# Side-chain changes in a minibinder against an archaeal protein-glutamate methylesterase

The target is protein-glutamate methylesterase/protein-glutamine glutaminase from Archaea.

Target sequence: MTKTVMVVDDVPDVLTSIVQILDANRYKTIKAKDGQECLEELKVEIPDVILLDIMMPGLTTQEILDNIDRDRRLAEVKIIFMTAIHLLEAEERGLLASQRVVGFIEKPFSIKRMLDAIEKNT

Starting binder sequence: SELIEGYKRQARRLFPQVERVARRLARHIAAGGAAMRPKVYEDRRELRDLIGRYVLALQLVPFLEELERRQ

Folding the sequences together gives this model.
């Protein structure tokens, strides 16, 4: 069964590059350039994992998490953060408290670390 | 392949931008003072973004080359 990964990042180069990597590894991908687009795509298709950038304009990360938590269809969806902020800062902000958050990848990241995190959680 | 060459060009375009923002950041740090703190903050943020994009493009080249060899 093909696993589906959603990628949420507001930097076009990063979004395109990650989609290329995931396609090469036979994942189905859903892309979103911000939190609003992320939530709209979740109405249409349910991914196994979301790669979510924390530092995007628009909806806050907590607003995105709250919307996902309110939707029973998304109960099994896992989140891996992929972001330029340090792990300690994310912990201080409470972003890692949810059990749905199963990984945290600091940018710049290795392709191997990203793929390993996805495989572990799909 | 056109994909591999695309990422090589992307890395070549990004490197001068990394250099330019790094030099600007260095100038703002050297100038110092409270008035420069917002500029230093913005430069650091822009530099992190550019470095991330550059490093990713550099990783994609050998990643895709390896995939093509396995065809």

Every statement about binding rests on a score for a predicted interface, so structures and outcomes alike are computed rather than measured.

## 1. L14->H and L60->F

Combining L14->H in binder helix 1 with L60->F in helix 2 is predicted to weaken binding, and the starting design remains the current lead. Binder L14 has no consistent target partner, while L60 rests against target S17 and I21. The candidate cannot be placed reliably on the target. A rigid ring may fit poorly at position 60, or histidine may disturb the binder's own packing, but the two effects are not separated.

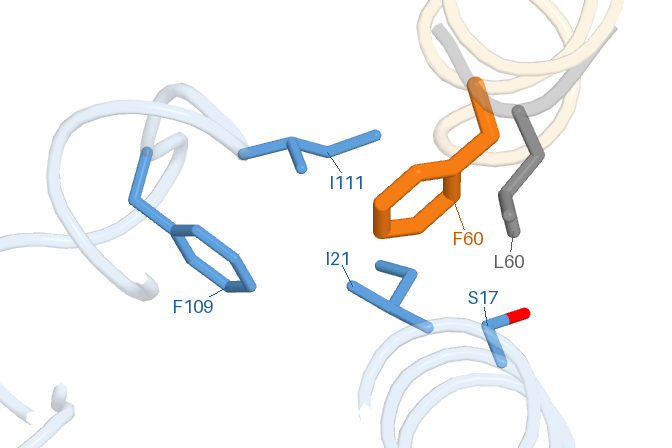
L60->F overlaid on the earlier pose, with the old side chain gray, the new one orange and target S17, I21, F109 and I111 blue. In every panel, a dashed line is a polar contact in that particular model; the text follows the consensus of the predictions, so the two can differ.

## 2. Q10->D

With Q10->D in helix 1, the candidate is predicted to bind more weakly than the current lead. Binder Q10 only grazes target D13, and the aspartate version has no dependable bound structure. Repulsion between two neighboring carboxylates is a plausible cause.

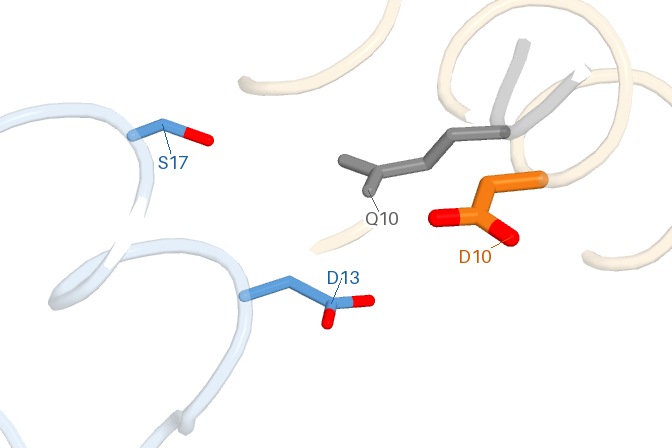
Q10->D beside target D13 and S17.

## 3. Y7->N and Q59->N

Computed binding goes down when Y7->N in helix 1 accompanies Q59->N in helix 2. In the current lead, binder Y7 lies against target Q20, while Q59 hydrogen-bonds to the backbone of target F109 and I111 and contacts S110 and I111. Asparagine is shorter than either original residue and may not reach these partners. The candidate's placement is uncertain, and neither change can be blamed alone.

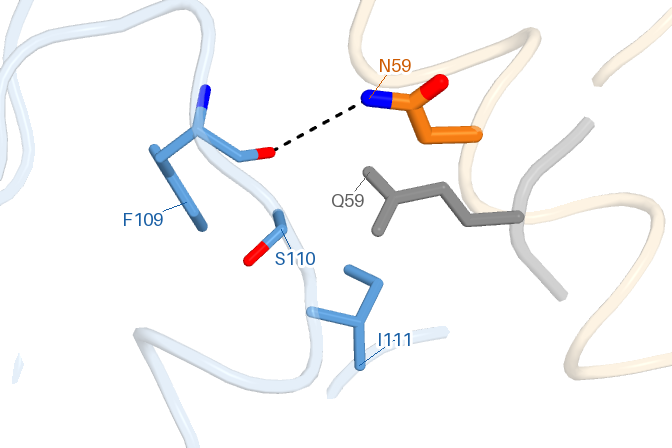
Q59->N with target F109, S110 and I111.

## 4. L3->M and L60->Y

The candidate carrying L3->M in helix 1 and L60->Y in helix 2 is inferior by the score. Binder L3 originally meets target Q20, and L60 meets target S17 and I21; after the changes, no clear binding mode emerges. As in candidate 1, an aromatic ring at position 60 may be too bulky against the target helix, although both candidates carry a second change.

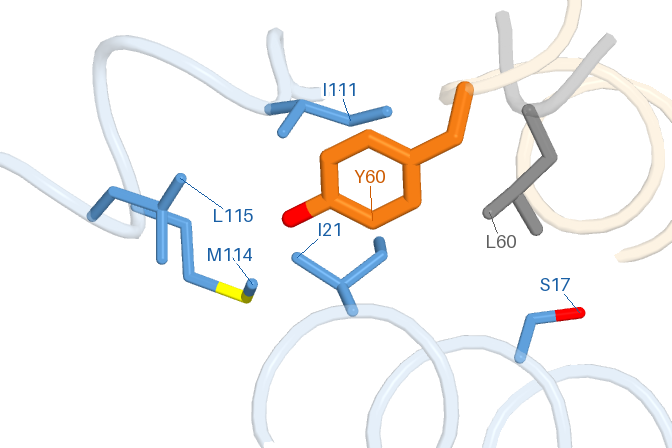
L60->Y superimposed on the earlier pose, among target S17, I21, I111, M114 and L115.

## 5. R48->T

R48->T in helix 2 is predicted to strengthen binding, and this candidate becomes the current lead. Binder R48 makes no lasting target contact, whereas T48 lightly brushes A84 in a target loop. So marginal a contact hardly explains the gain. Removing a long, positively charged side chain may let this part of the helix settle more easily against the target.

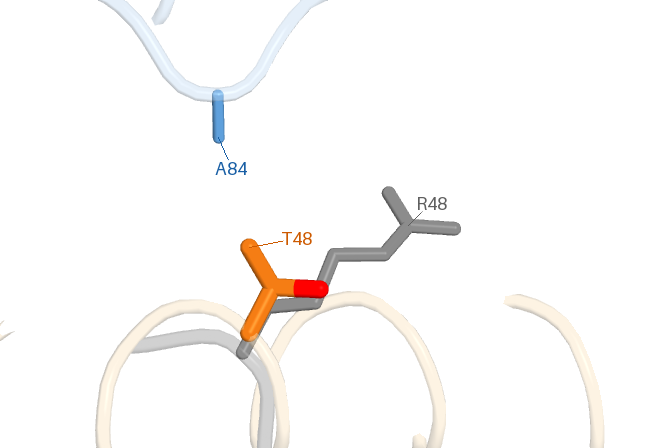
R48->T next to target A84.

## 6. R45->P and V55->L

Adding R45->P and V55->L, both in helix 2, makes predicted binding much weaker. Binder R45 has no stable target partner in the current lead, and V55 sits against target P108. The candidate has no trustworthy docked arrangement. Proline lacks the backbone NH needed for helical hydrogen bonding and may distort the helix, while leucine may crowd P108; either could account for the loss.

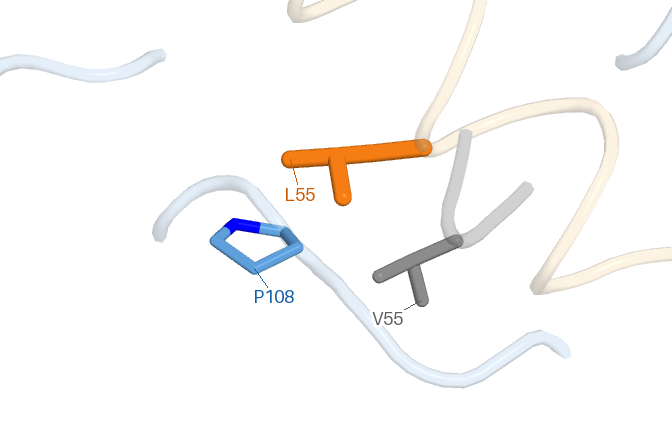
V55->L laid over the earlier pose, beside target P108.

## 7. R45->I

With R45->I alone, computed binding goes down sharply, so candidate 5 remains the current lead. No persistent target contact is given up with this helix 2 arginine, and the isoleucine version cannot be positioned with confidence. The contacts therefore leave the loss unexplained.

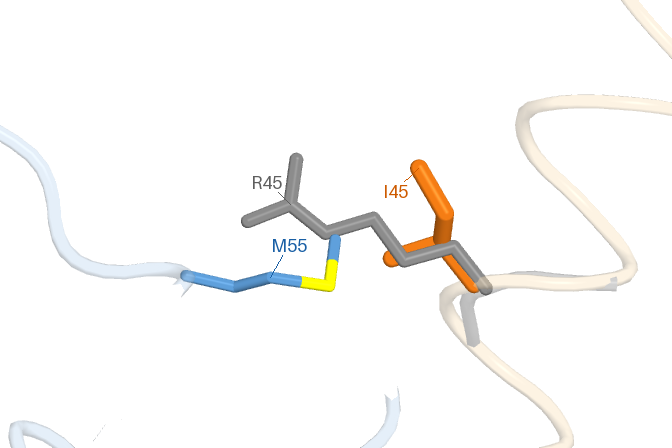
R45->I overlaid on the earlier pose, near target M55.

## 8. L56->Y

The L56->Y candidate, changed in helix 2, is predicted to bind far more weakly. Binder L56 nestles against target S17 and F109 in the current lead, between a helix and a loop. Tyrosine yields no reliable complex, which suggests that its larger ring and polar hydroxyl do not suit the space that leucine fills.

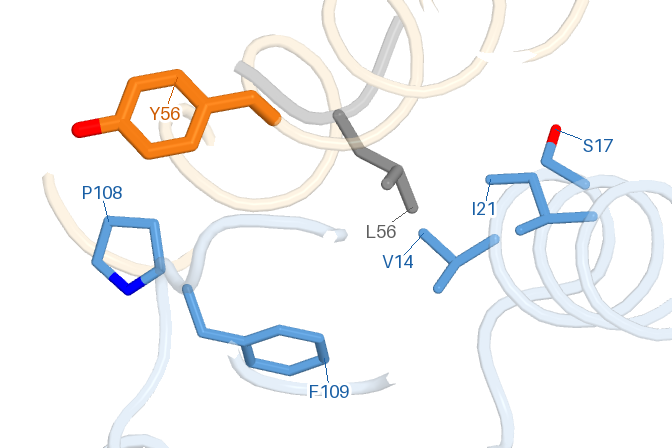
L56->Y among target V14, S17, I21, P108 and F109.

## 9. L60->M

Predicted binding is much stronger with L60->M in helix 2, and the change joins T48 in the current lead. In candidate 5, binder L60 contacts target I21. M60 reaches both S17 and I21, and binder Y7 also gains packing against target S17. The flexible, unbranched methionine may follow the surface of the target helix more closely than leucine while keeping the site hydrophobic.

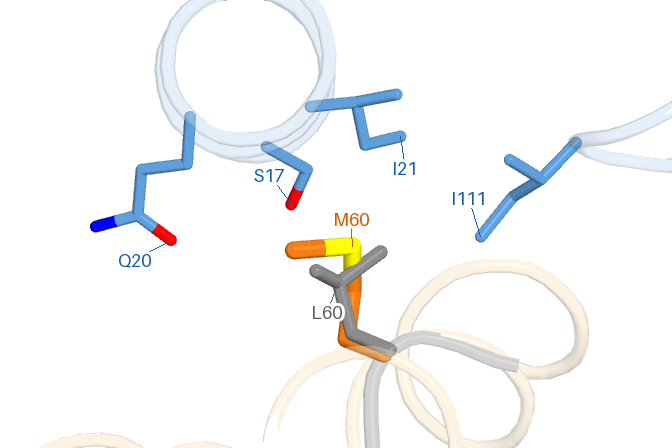
L60->M with target S17, Q20, I21 and I111.

## 10. Q59->V

Q59->V in helix 2 gives a candidate that is far inferior by the score. Binder Q59 hydrogen-bonds to the main chain of target F109 and I111 and lies against S110 and I111. Valine is short and has no side-chain donor or acceptor, and the modelled binding mode becomes uncertain. This single change supports the inference that the glutamine amide anchors the binder here.

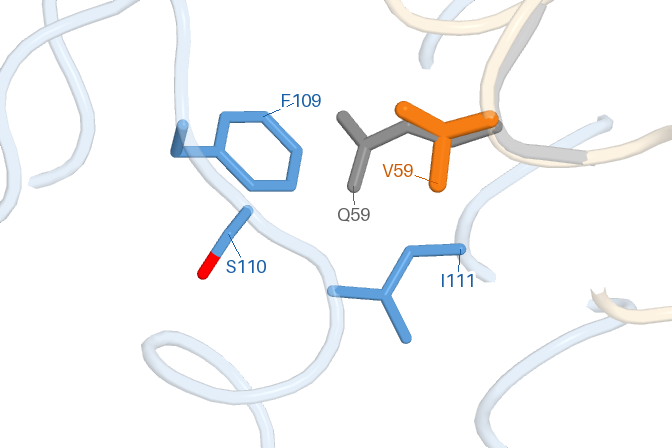
Q59->V superimposed on the earlier pose, facing target F109, S110 and I111.

## 11. Q10->R and M60->L

Together, Q10->R in helix 1 and M60->L in helix 2 are predicted to weaken binding greatly. Binder R10 replaces a glancing contact with packing and a salt bridge to target D13. Elsewhere, binder R53 gains packing against D13, and binder R45 loses its contact with target M55.

Binder L60 touches target S17 and I21 just as M60 does, so the list of partners does not explain the drop. Because M60->L reverses the large gain of candidate 9, it is the likelier cause, and the new salt bridge does not make up for it.

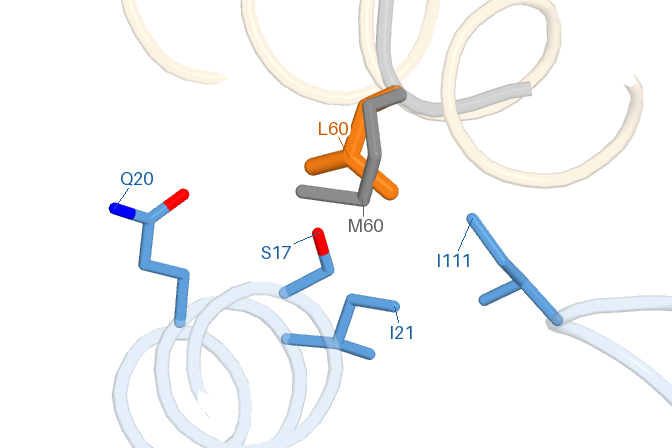
M60->L with target S17, Q20, I21 and I111.

## 12. R53->K

After R53->K in helix 2, predicted binding is weaker than for the current lead, still candidate 9. Binder R53 leans on target V11 and forms a salt bridge with D13, whereas K53 keeps only the V11 contact. Positive charge alone appears insufficient, perhaps because the bridge depends on arginine's longer reach and broad guanidinium group.

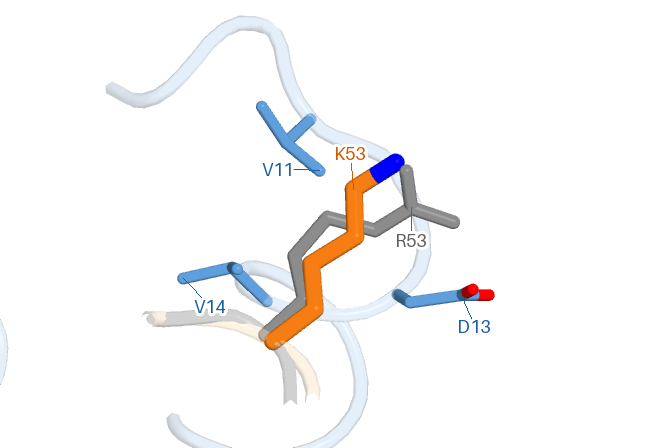
R53->K beside target V11, D13 and V14.

## 13. L56->T

Computed binding goes down steeply with L56->T in helix 2. Binder L56 fits against target V14, S17 and F109, but the threonine candidate has no well-defined position on the target. A smaller, more polar side chain probably leaves this largely hydrophobic patch underfilled. Taken with candidate 8, the result suggests a site selective for both size and nonpolar character.

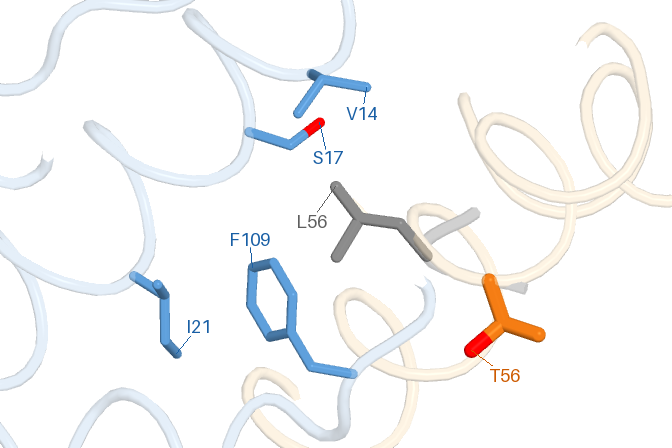
L56->T among target V14, S17, I21 and F109.

## 14. R53->E

The charge reversal R53->E in helix 2 makes predicted binding far weaker. Glutamate cannot reproduce the salt bridge from binder R53 to target D13, and no convincing bound arrangement is found. The loss exceeds that with lysine, as would be expected if repulsion from D13 adds to the cost of the missing bridge.

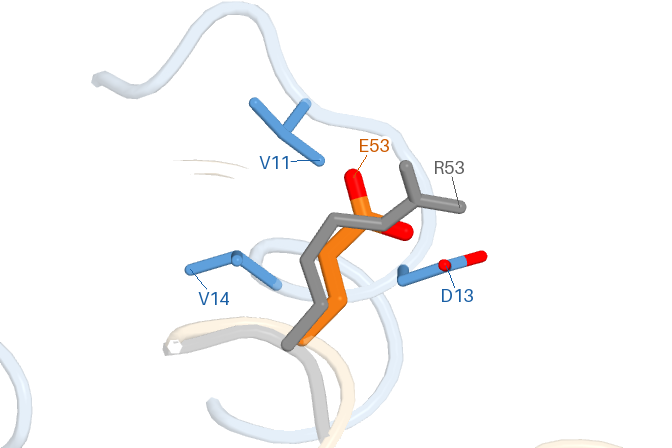
R53->E laid over the earlier pose, with target V11, D13 and V14.

## 15. Q10->L and R45->I

The candidate pairing Q10->L in helix 1 with R45->I in helix 2 is predicted to bind more tightly and becomes the current lead. Binder L10 packs against target D13, which Q10 only skims. Position 45 trades arginine's contact with target M55 for isoleucine's contacts with A84 and I85, a nonpolar match. Binder Y41 gains a hydrogen bond and packing with target E89, and binder D49 forms a salt bridge with target K107, while binder L56 loses contact with target F109.

Neither change can take the credit alone. R45->I by itself is strongly unfavorable in candidate 7, so its effect may depend on L10, M60 or both.

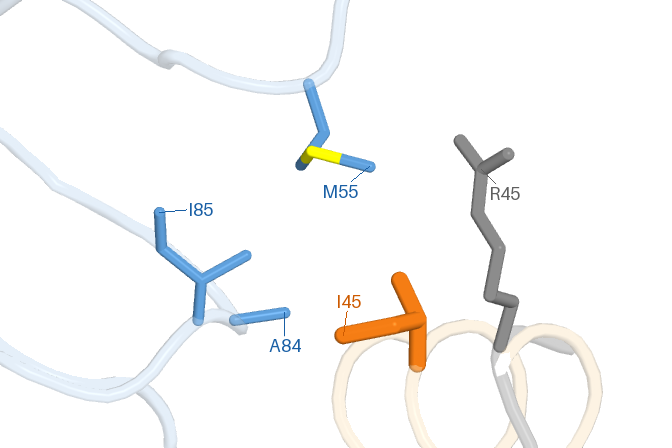
R45->I near target M55, A84 and I85.

## 16. M60->R

With M60->R in helix 2, the candidate is far inferior by the score, and the current lead is kept. Binder M60 covers target S17 and I21, whereas the arginine version has no reliable placement. Arginine is also long and flexible, so the likely problem is fitting its bulky, charged tip beside the nonpolar I21.

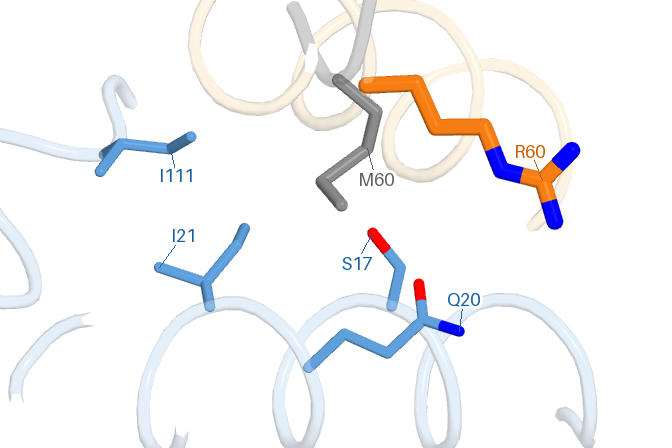
M60->R with target S17, Q20, I21 and I111.

## The final design and what the predictions favor

Candidate 15 ranks highest overall. It carries Q10->L, R45->I, R48->T and L60->M, has a confidently modelled interface and is predicted to bind far more tightly than the starting design.

Final binder sequence: SELIEGYKRLARRLFPQVERVARRLARHIAAGGAAMRPKVYEDRIELTDLIGRYVLALQMVPFLEELERRQ

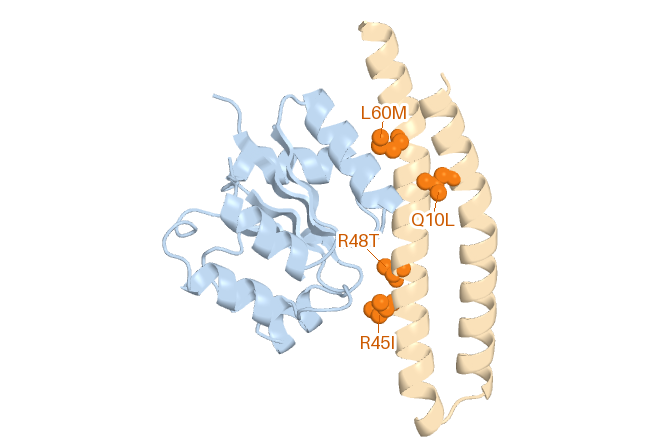
The whole final complex, with the target pale blue, the binder pale orange and side chains that differ from the start shown as orange spheres.

Binder helix 2 carries most of the modelled interface. Among the residues compared, the predictions favor arginine at 53 to bridge to target D13, and a medium-sized aliphatic leucine at 56 against target V14 and S17. They also favor glutamine at 59 to hydrogen-bond to the target backbone at F109 and I111, and flexible, nonpolar methionine at 60 over target S17 and I21.

Earlier in that helix, the small threonine is preferred to arginine at 48, where it finally contacts target A84 and K107. Binder I45 against target A84 and I85, and L10 against target D13, are supported only as a pair in a binder that has M60.

Other contacts are modelled but not tested individually. Binder Y41 hydrogen-bonds to target E89 and R93, and binder D49 pairs with target K107. Binder I51 and V55 meet target P108, while F63 covers target I21, A24 and I111, with binder L67 also against A24. From helix 1, L3 touches target Q20, and Y7 hydrogen-bonds to target S17 and Q20.

The predictions disfavor acidic residues at binder positions 10 and 53 near target D13, lysine at 53, a bulky aromatic or small polar residue at 56, a shorter side chain at 59, and arginine at 60. Aromatic rings at 60 and proline at 45 also look unfavorable, though that evidence comes only from paired changes.